# Mutating a helical minibinder against a Planktothrix iron-sulfur protein

The starting design was a 75-residue minibinder with two helices laid against its target, a 2Fe-2S iron-sulfur cluster-binding protein from Planktothrix.

Target sequence: MDLTSSDSEINSQNNTPEIPVKTATIVFAKSGKTITCTENELILDVAEREGIPIPSSCRSGNCGTCQQKLIEGQIQYNNNPDAAKDLEPGMILTCSAQAINTVVIDA

Starting binder: NLQEEIKRIIKEIIEKIESIYYLIREIIRLIRQNPGGSPEVIREIISRIEAIIRLIKMIIKKIKRLLELIKELLQ

A model of the two together, with the target as the first chain:
Amino acid sequence: MDLTSSDSEINSQNNTPEIPVKTATIVFAKSGKTITCTENELILDVAEREGIPIPSSCRSGNCGTCQQKLIEGQIQYNNNPDAAKDLEPGMILTCSAQAINTVVIDA
Amino acid sequence: NLQEEIKRIIKEIIEKIESIYYLIREIIRLIRQNPGGSPEVIREIISRIEAIIRLIKMIIKKIKRLLELIKELLQ
């Protein structure tokens, strides 16, 4: 019997159930780096902490400065960024975009 | 209405111009503060130049849209 695994940790998770935040993988193809993160992290934030050079200005999804090419995979936006309507096909706003599963960014 | 759409597009163009100005100032600062021209600094400069080019393309598209709206207003 797994008394240690059925301890208060399991019961605490059951009593206050939290859905685990899904992990995501971002491949920065130009930089040659693959970063594991969570699906609730903004791609720009991940890039900045990992030293990936993505420029920014407004960071609110209005100006388009943070746009990068999405080579593969899917993203979702955490808000309704105004500049998204103005992008060429395949471009995303990294200041507002969250990775789903695995994505490849040309950065 | 047409007038509100025109104002909105003008505001969007101005925001992108301001971002271009900011990026240019960042490029100048990077050059001045890093006389050795390290590869990391060069990558930062290139990324900002690429962003400026993309912003210019977006501004051009918005100017074309603005022109269409002005033609429609005059009809």
């Amino acid at each position: 019997m797994d008394l240690t695994s059925s301890d208060s940790e399991i019961n605490s998770q059951n009593n206050t159930p939290e859905i685990p935040v899904k992990t995501a993988t971002i491949v920065f193809a130009k930089s040659g780096k693959t970063i594991t993160c969570t699906e609730n992290e903004l791609i720009l934030d991940v890039a900045e902490r990992e030293g990936i050079p993505i420029p920014s200005s407004c960071r609110s999804g209005n100006c388009g400065t943070c746009q990068q090419k999405l080579i593969e995979g899917q993203i979702q936006y955490n808000n309704n960024p105004d500049a998204a309507k103005d992008l060429e096909p395949g471009m995303i706003l990294t200041c507002s975009a969250q990775a789903i599963n695995t994505v490849v960014i040309d950065a | 209405n047409l007038q509100e759409e025109i104002k909105r597009i003008i505001k969007e163009i101005i925001e992108k111009i301001e971002s271009i100005y900011y990026l240019i100032r960042e490029i100048i600062r990077l050059i001045r503060q890093n006389p050795g021209g390290s590869p990391e600094v060069i990558r930062e400069i290139i990324s900002r130049i690429e962003a400026i080019i993309r912003l210019i393309k977006m501004i051009i598209k918005k100017i074309k849209r603005l022109l269409e709206l002005i033609k429609e207003l005059l009809q």

All structures and binding changes here were computed, not measured in the lab.

On the binder's first helix, S19 and Y22 met target S57, and L23 rested on T65. The second helix ran past target loop residues P53, P55 and G64 toward D86 and E88. Binder E12, E50, K61 and K62 formed salt bridges with target K85, K30, E88 and D86, respectively.

Each mutant was compared with its parent, the best design up to that point. Mutations always refer to the binder.

## K61R

K61, on the second helix, paired with target E88. According to the structural model, K61R left binding essentially unaffected. Arginine kept the salt bridge and added a hydrogen bond to the target's D86 backbone, but either positive side chain apparently sufficed. The parent stayed.

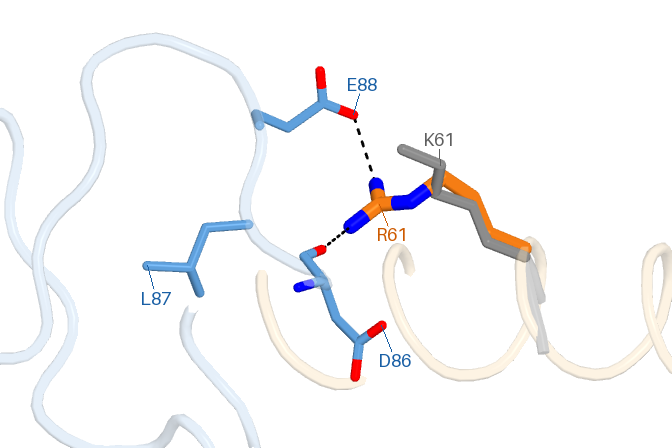
K61R near target D86, L87 and E88, with the old side chain gray, the new one orange and target residues blue. In every panel, a dashed line is a polar contact in that particular model; the discussion ignores those that don't recur across predictions.

## Y22T, R48K and M58L

Y22 lay against target S57, R48 grazed P55, and M58 rested on D86. I read this trio as a large loss for predicted binding. The mutant had no reliable placement on the target. Shortening the tyrosine or branching the methionine could have spoiled the fit, but the effects could not be separated.

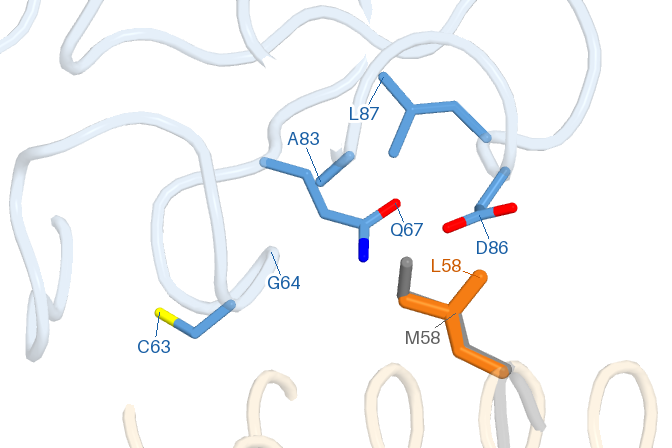
M58L laid onto the parent's pose, with target C63, G64, Q67, A83, D86 and L87.

## K16Q, Y22W and E44S

K16 brushed target N62, C63 and D86, while Y22 contacted S57 and E44 contacted P53. In the model, these mutations appeared to leave the binder worse at binding. Q16 hydrogen-bonded to the target's C63 backbone, but W22 found no stable contact and S44 hardly reached P53. The lost packing may have outweighed the new bond.

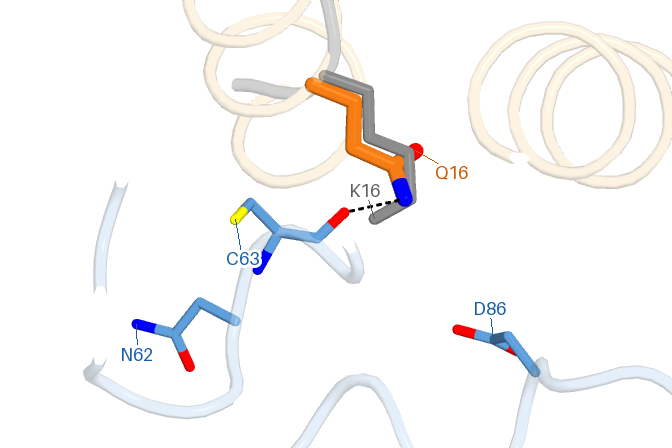
K16Q beside target N62, C63 and D86.

## E44M

E44 leaned on target P53 from the second helix. Against the parent, E44M likely tied on binding. Methionine only skimmed the proline, while binder S47 traded its P55 contact for a hydrogen bond to the P53 backbone. Position 44 seemed to contribute little, and the parent was kept.

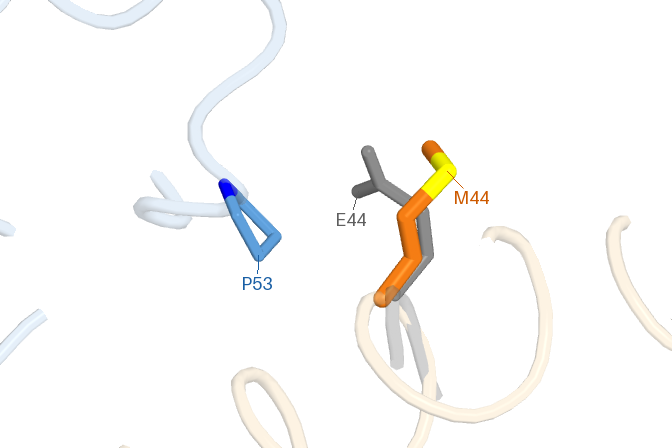
E44M beside target P53.

## K62S

K62 formed a salt bridge with target D86, though it also sat near the like-charged K85. Grafting K62S onto the parent loosened its predicted grip. Serine made no lasting contact, which suggested that the bridge was worth more than any relief from repulsion.

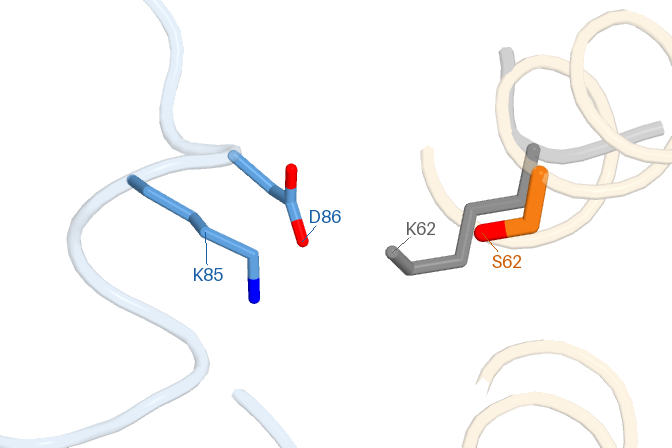
K62S near target K85 and D86.

## S19Y, S47V and M58V

S19 hydrogen-bonded to target S57, S47 sat against P53 and P55, and M58 covered D86. According to the model, the combination sharply decreased binding, and no dependable pose emerged. Tyrosine may have crowded the target loop, and valines tend to destabilize helices, but no single culprit could be identified.

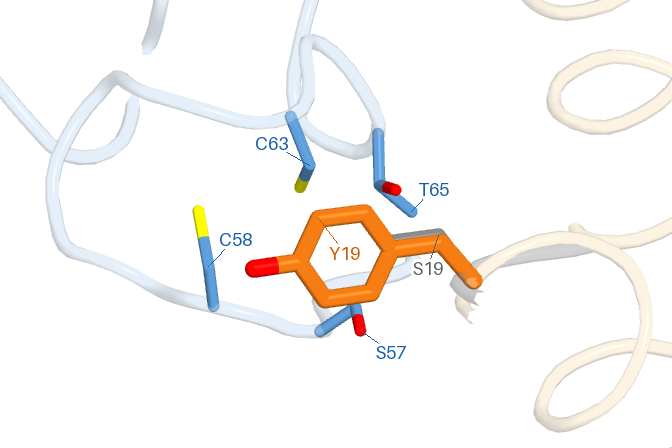
S19Y laid onto the parent's pose, with target S57, C58, C63 and T65.

## R8S, E15M and M58Y

R8 sat near the like-charged target K85, E15 just reached N62, and M58 lay on D86. As I saw it, this set was a heavy loss for modelled binding, with no convincing complex. Every mutant that replaced M58 had fared badly, hinting that its flexible chain mattered, although each carried other mutations too.

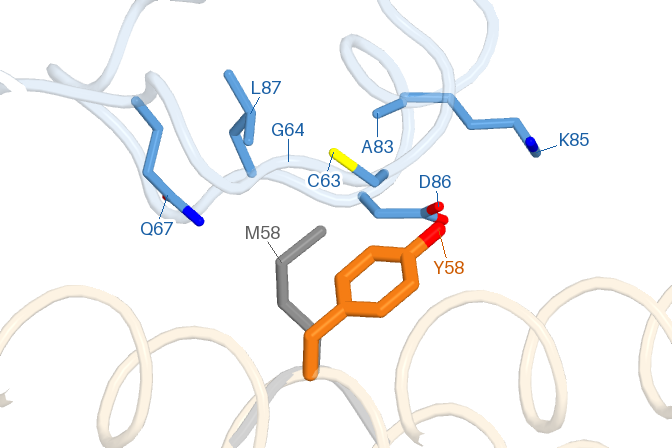
M58Y laid onto the parent's pose, with target C63, G64, Q67, A83, K85, D86 and L87.

## K16M

K16, on the first helix, made only glancing contact with target N62, C63 and D86. In the model, K16M appeared to make the binder far worse, with no settled pose. Such light contacts did not explain so large an effect, though methionine could offer D86 neither a charge nor a hydrogen-bond donor.

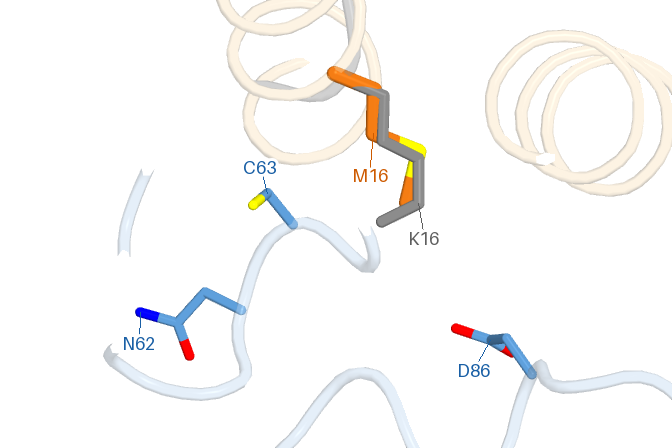
K16M near target N62, C63 and D86.

## S47I

S47 sat against the target prolines P53 and P55. Compared with the parent, S47I likely lost on binding by a wide margin, and the binder could not be placed reliably. Isoleucine, like the valine tried earlier, branches right beside the backbone, where there may have been little room.

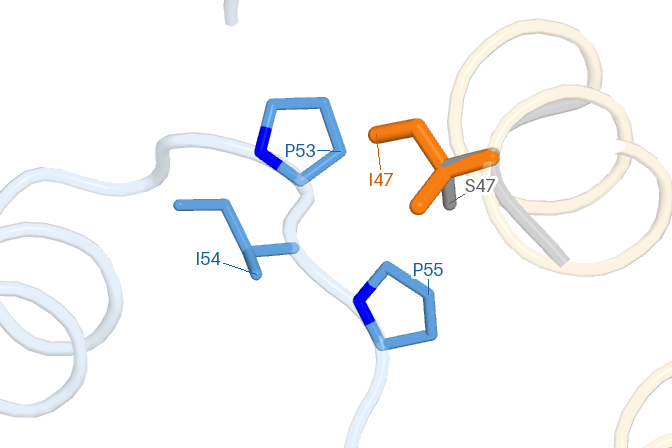
S47I laid onto the parent's pose, with target P53, I54 and P55.

## L55A

Binder L55 covered target G64. Introducing L55A greatly loosened the predicted grip and left no trustworthy pose. Glycine has no side chain, so a partner must reach in to meet the loop, and alanine was probably too short.

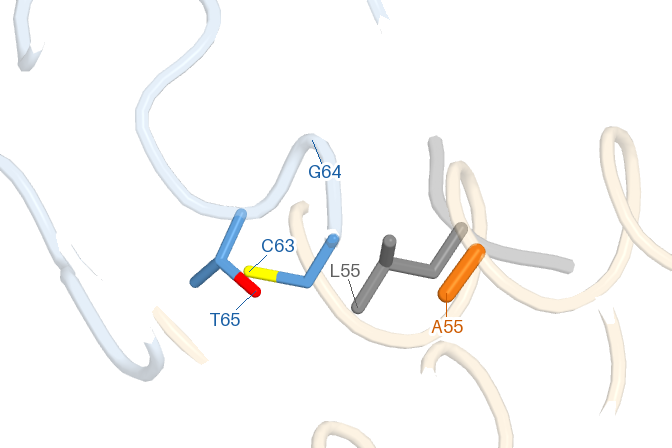
L55A facing target C63, G64 and T65.

## K16E

The parent's K16 still lay at the edge of target N62, C63 and D86. According to the structural model, K16E decreased binding drastically, leaving the pose unresolved. Placing a carboxylate near D86 plausibly turned a weak attraction into repulsion.

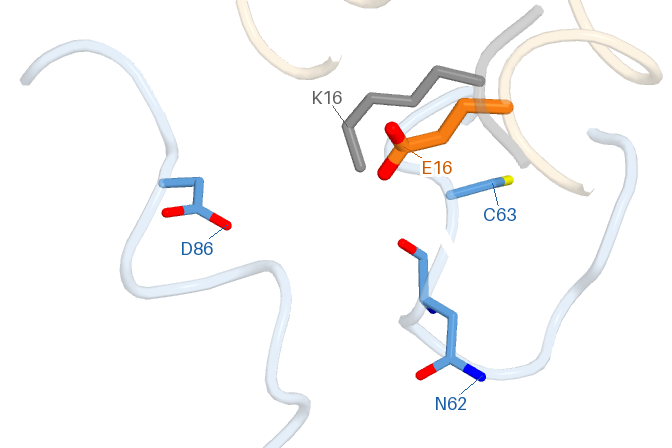
K16E near target N62, C63 and D86.

## K16Y, R54L and K61R

Alongside K16's light contacts, R54 lay on target Q67 and hydrogen-bonded to its backbone, and K61 paired with E88. I read this combination as a clear gain for predicted binding, and it became the parent.

Y16 packed against target C63, A83 and D86 and hydrogen-bonded to D86. Its ring and hydroxyl seemed to supply a pairing of bulk and bonding that glutamine, methionine and glutamate had not. L54 gave up the backbone bond but lay against Q67 and M91, while R61 behaved as before. Binder S19 switched from target S57 to the C63 backbone, and Y22 bonded to the S56 backbone.

Since K61R alone had tied, the gain probably came from K16Y, R54L or both, but neither was tested alone.

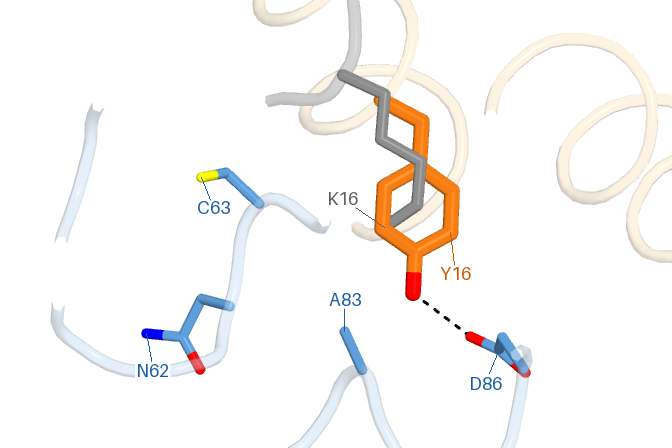
K16Y among target N62, C63, A83 and D86.

## A51I

In the new parent, A51 scarcely reached target P55 and T65. In the model, A51I appeared to make the binder far better at binding, and it was carried forward. Isoleucine packed against P55, probably filling a gap beside the nonpolar proline ring. Across on the first helix, S19 gained a hydrogen bond to target T65 and Y22 settled onto S56, suggesting that the whole loop region was seated more snugly.

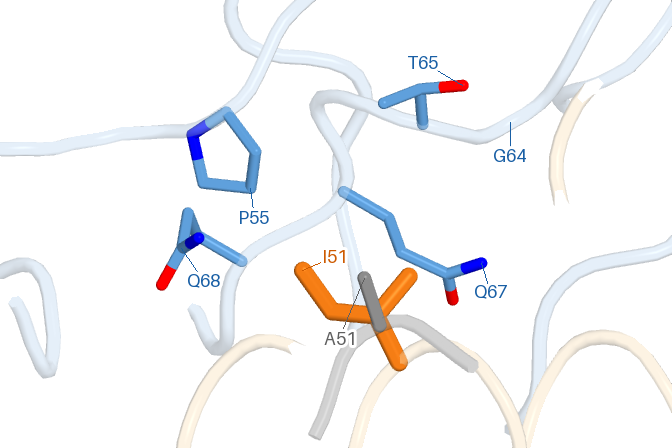
A51I among target P55, G64, T65, Q67 and Q68.

## S19A, L23N and R48H

S19 now hydrogen-bonded to target T65 and the C63 backbone, L23 contacted P55 and T65, and R48 rested on P55. Against the parent, this mutant likely lost heavily on binding, with no credible pose. Alanine could not make serine's side-chain bonds, and asparagine put a polar group into a packed patch, so either could have contributed.

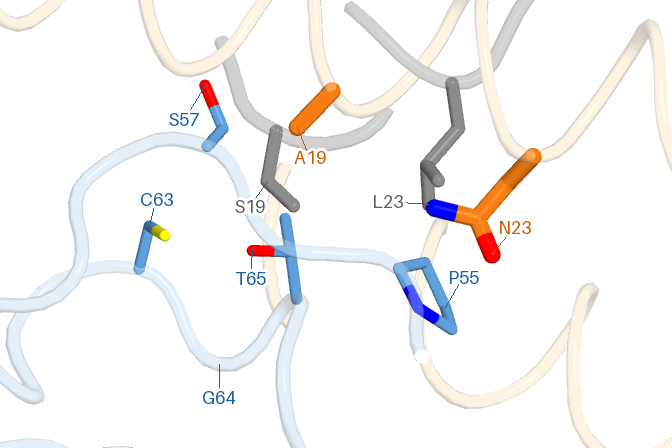
S19A and L23N with target P55, S57, C63, G64 and T65.

## L23N

This mutant changed only L23, the leucine against target P55 and T65. Grafting L23N onto the parent markedly loosened its modelled grip. Asparagine hydrogen-bonded to T65 but lost the leucine's packing, and binder Y22 came away from target S56 and T65. A polar bond seemed a poor substitute for nonpolar bulk, and this mutation alone could account for much of the preceding loss.

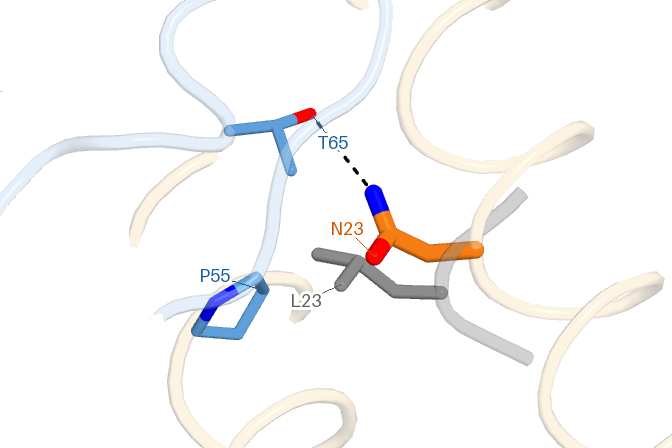
L23N beside target P55 and T65.

## E44L, S47M and K62R

E44 contacted target P53, S47 now only brushed Q68, and K62 bridged to D86. According to the model, the three mutations left binding about the same. L44 still met P53, M47 reached P55, and R62 reproduced the lysine's contacts. Unbranched methionine may have fitted where isoleucine had not, although the parent also differed. These mutations were not kept.

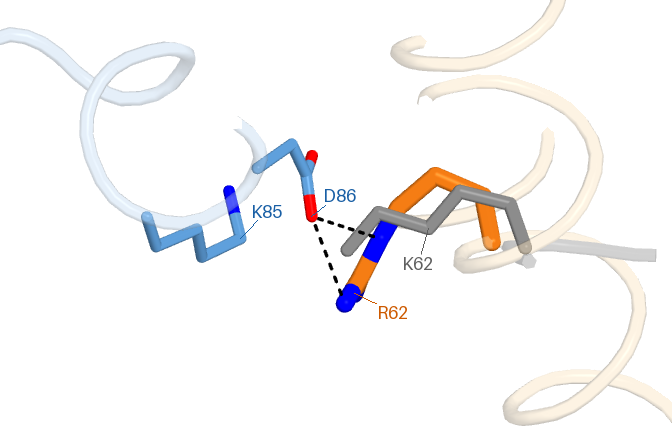
K62R near target K85 and D86.

## What the target wants

The best design carried K16Y, A51I, R54L and K61R. It had a confidently modelled interface and was predicted to bind far better than the start.

Final binder: NLQEEIKRIIKEIIEYIESIYYLIREIIRLIRQNPGGSPEVIREIISRIEIIILLIKMIIRKIKRLLELIKELLQ

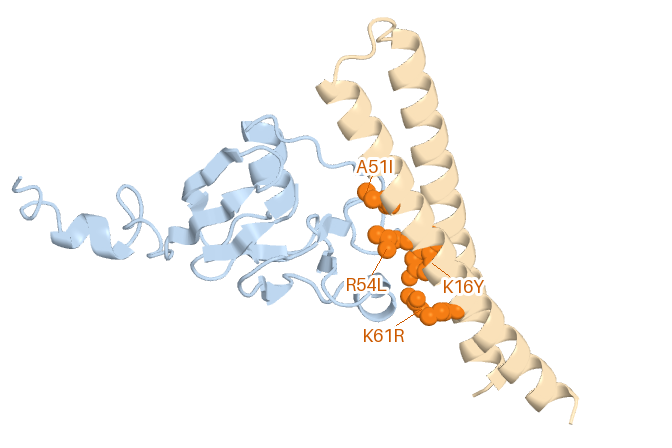
The final complex, with the target pale blue, the binder pale orange and the mutated side chains as orange spheres.

The predictions favored nonpolar side chains against the target's loops: binder L23 and I51 on P55, and L55 over G64. Single mutants supported each of these. Around them, the best design used a small hydroxyl at 19 to bond with target C63 and T65, and tyrosine at 22 to cover S56 and S57.

Toward target D86 and E88, the predictions favored tyrosine at binder position 16, together with leucine at 54 against Q67 and M91, and positive residues at 61 and 62. M58 seemed worth keeping, though it was never tested alone, whereas position 44 looked permissive.

The changes to avoid, by these predictions, were methionine or glutamate at 16, asparagine at 23, branching next to the backbone at 47, and short side chains at 55 or 62.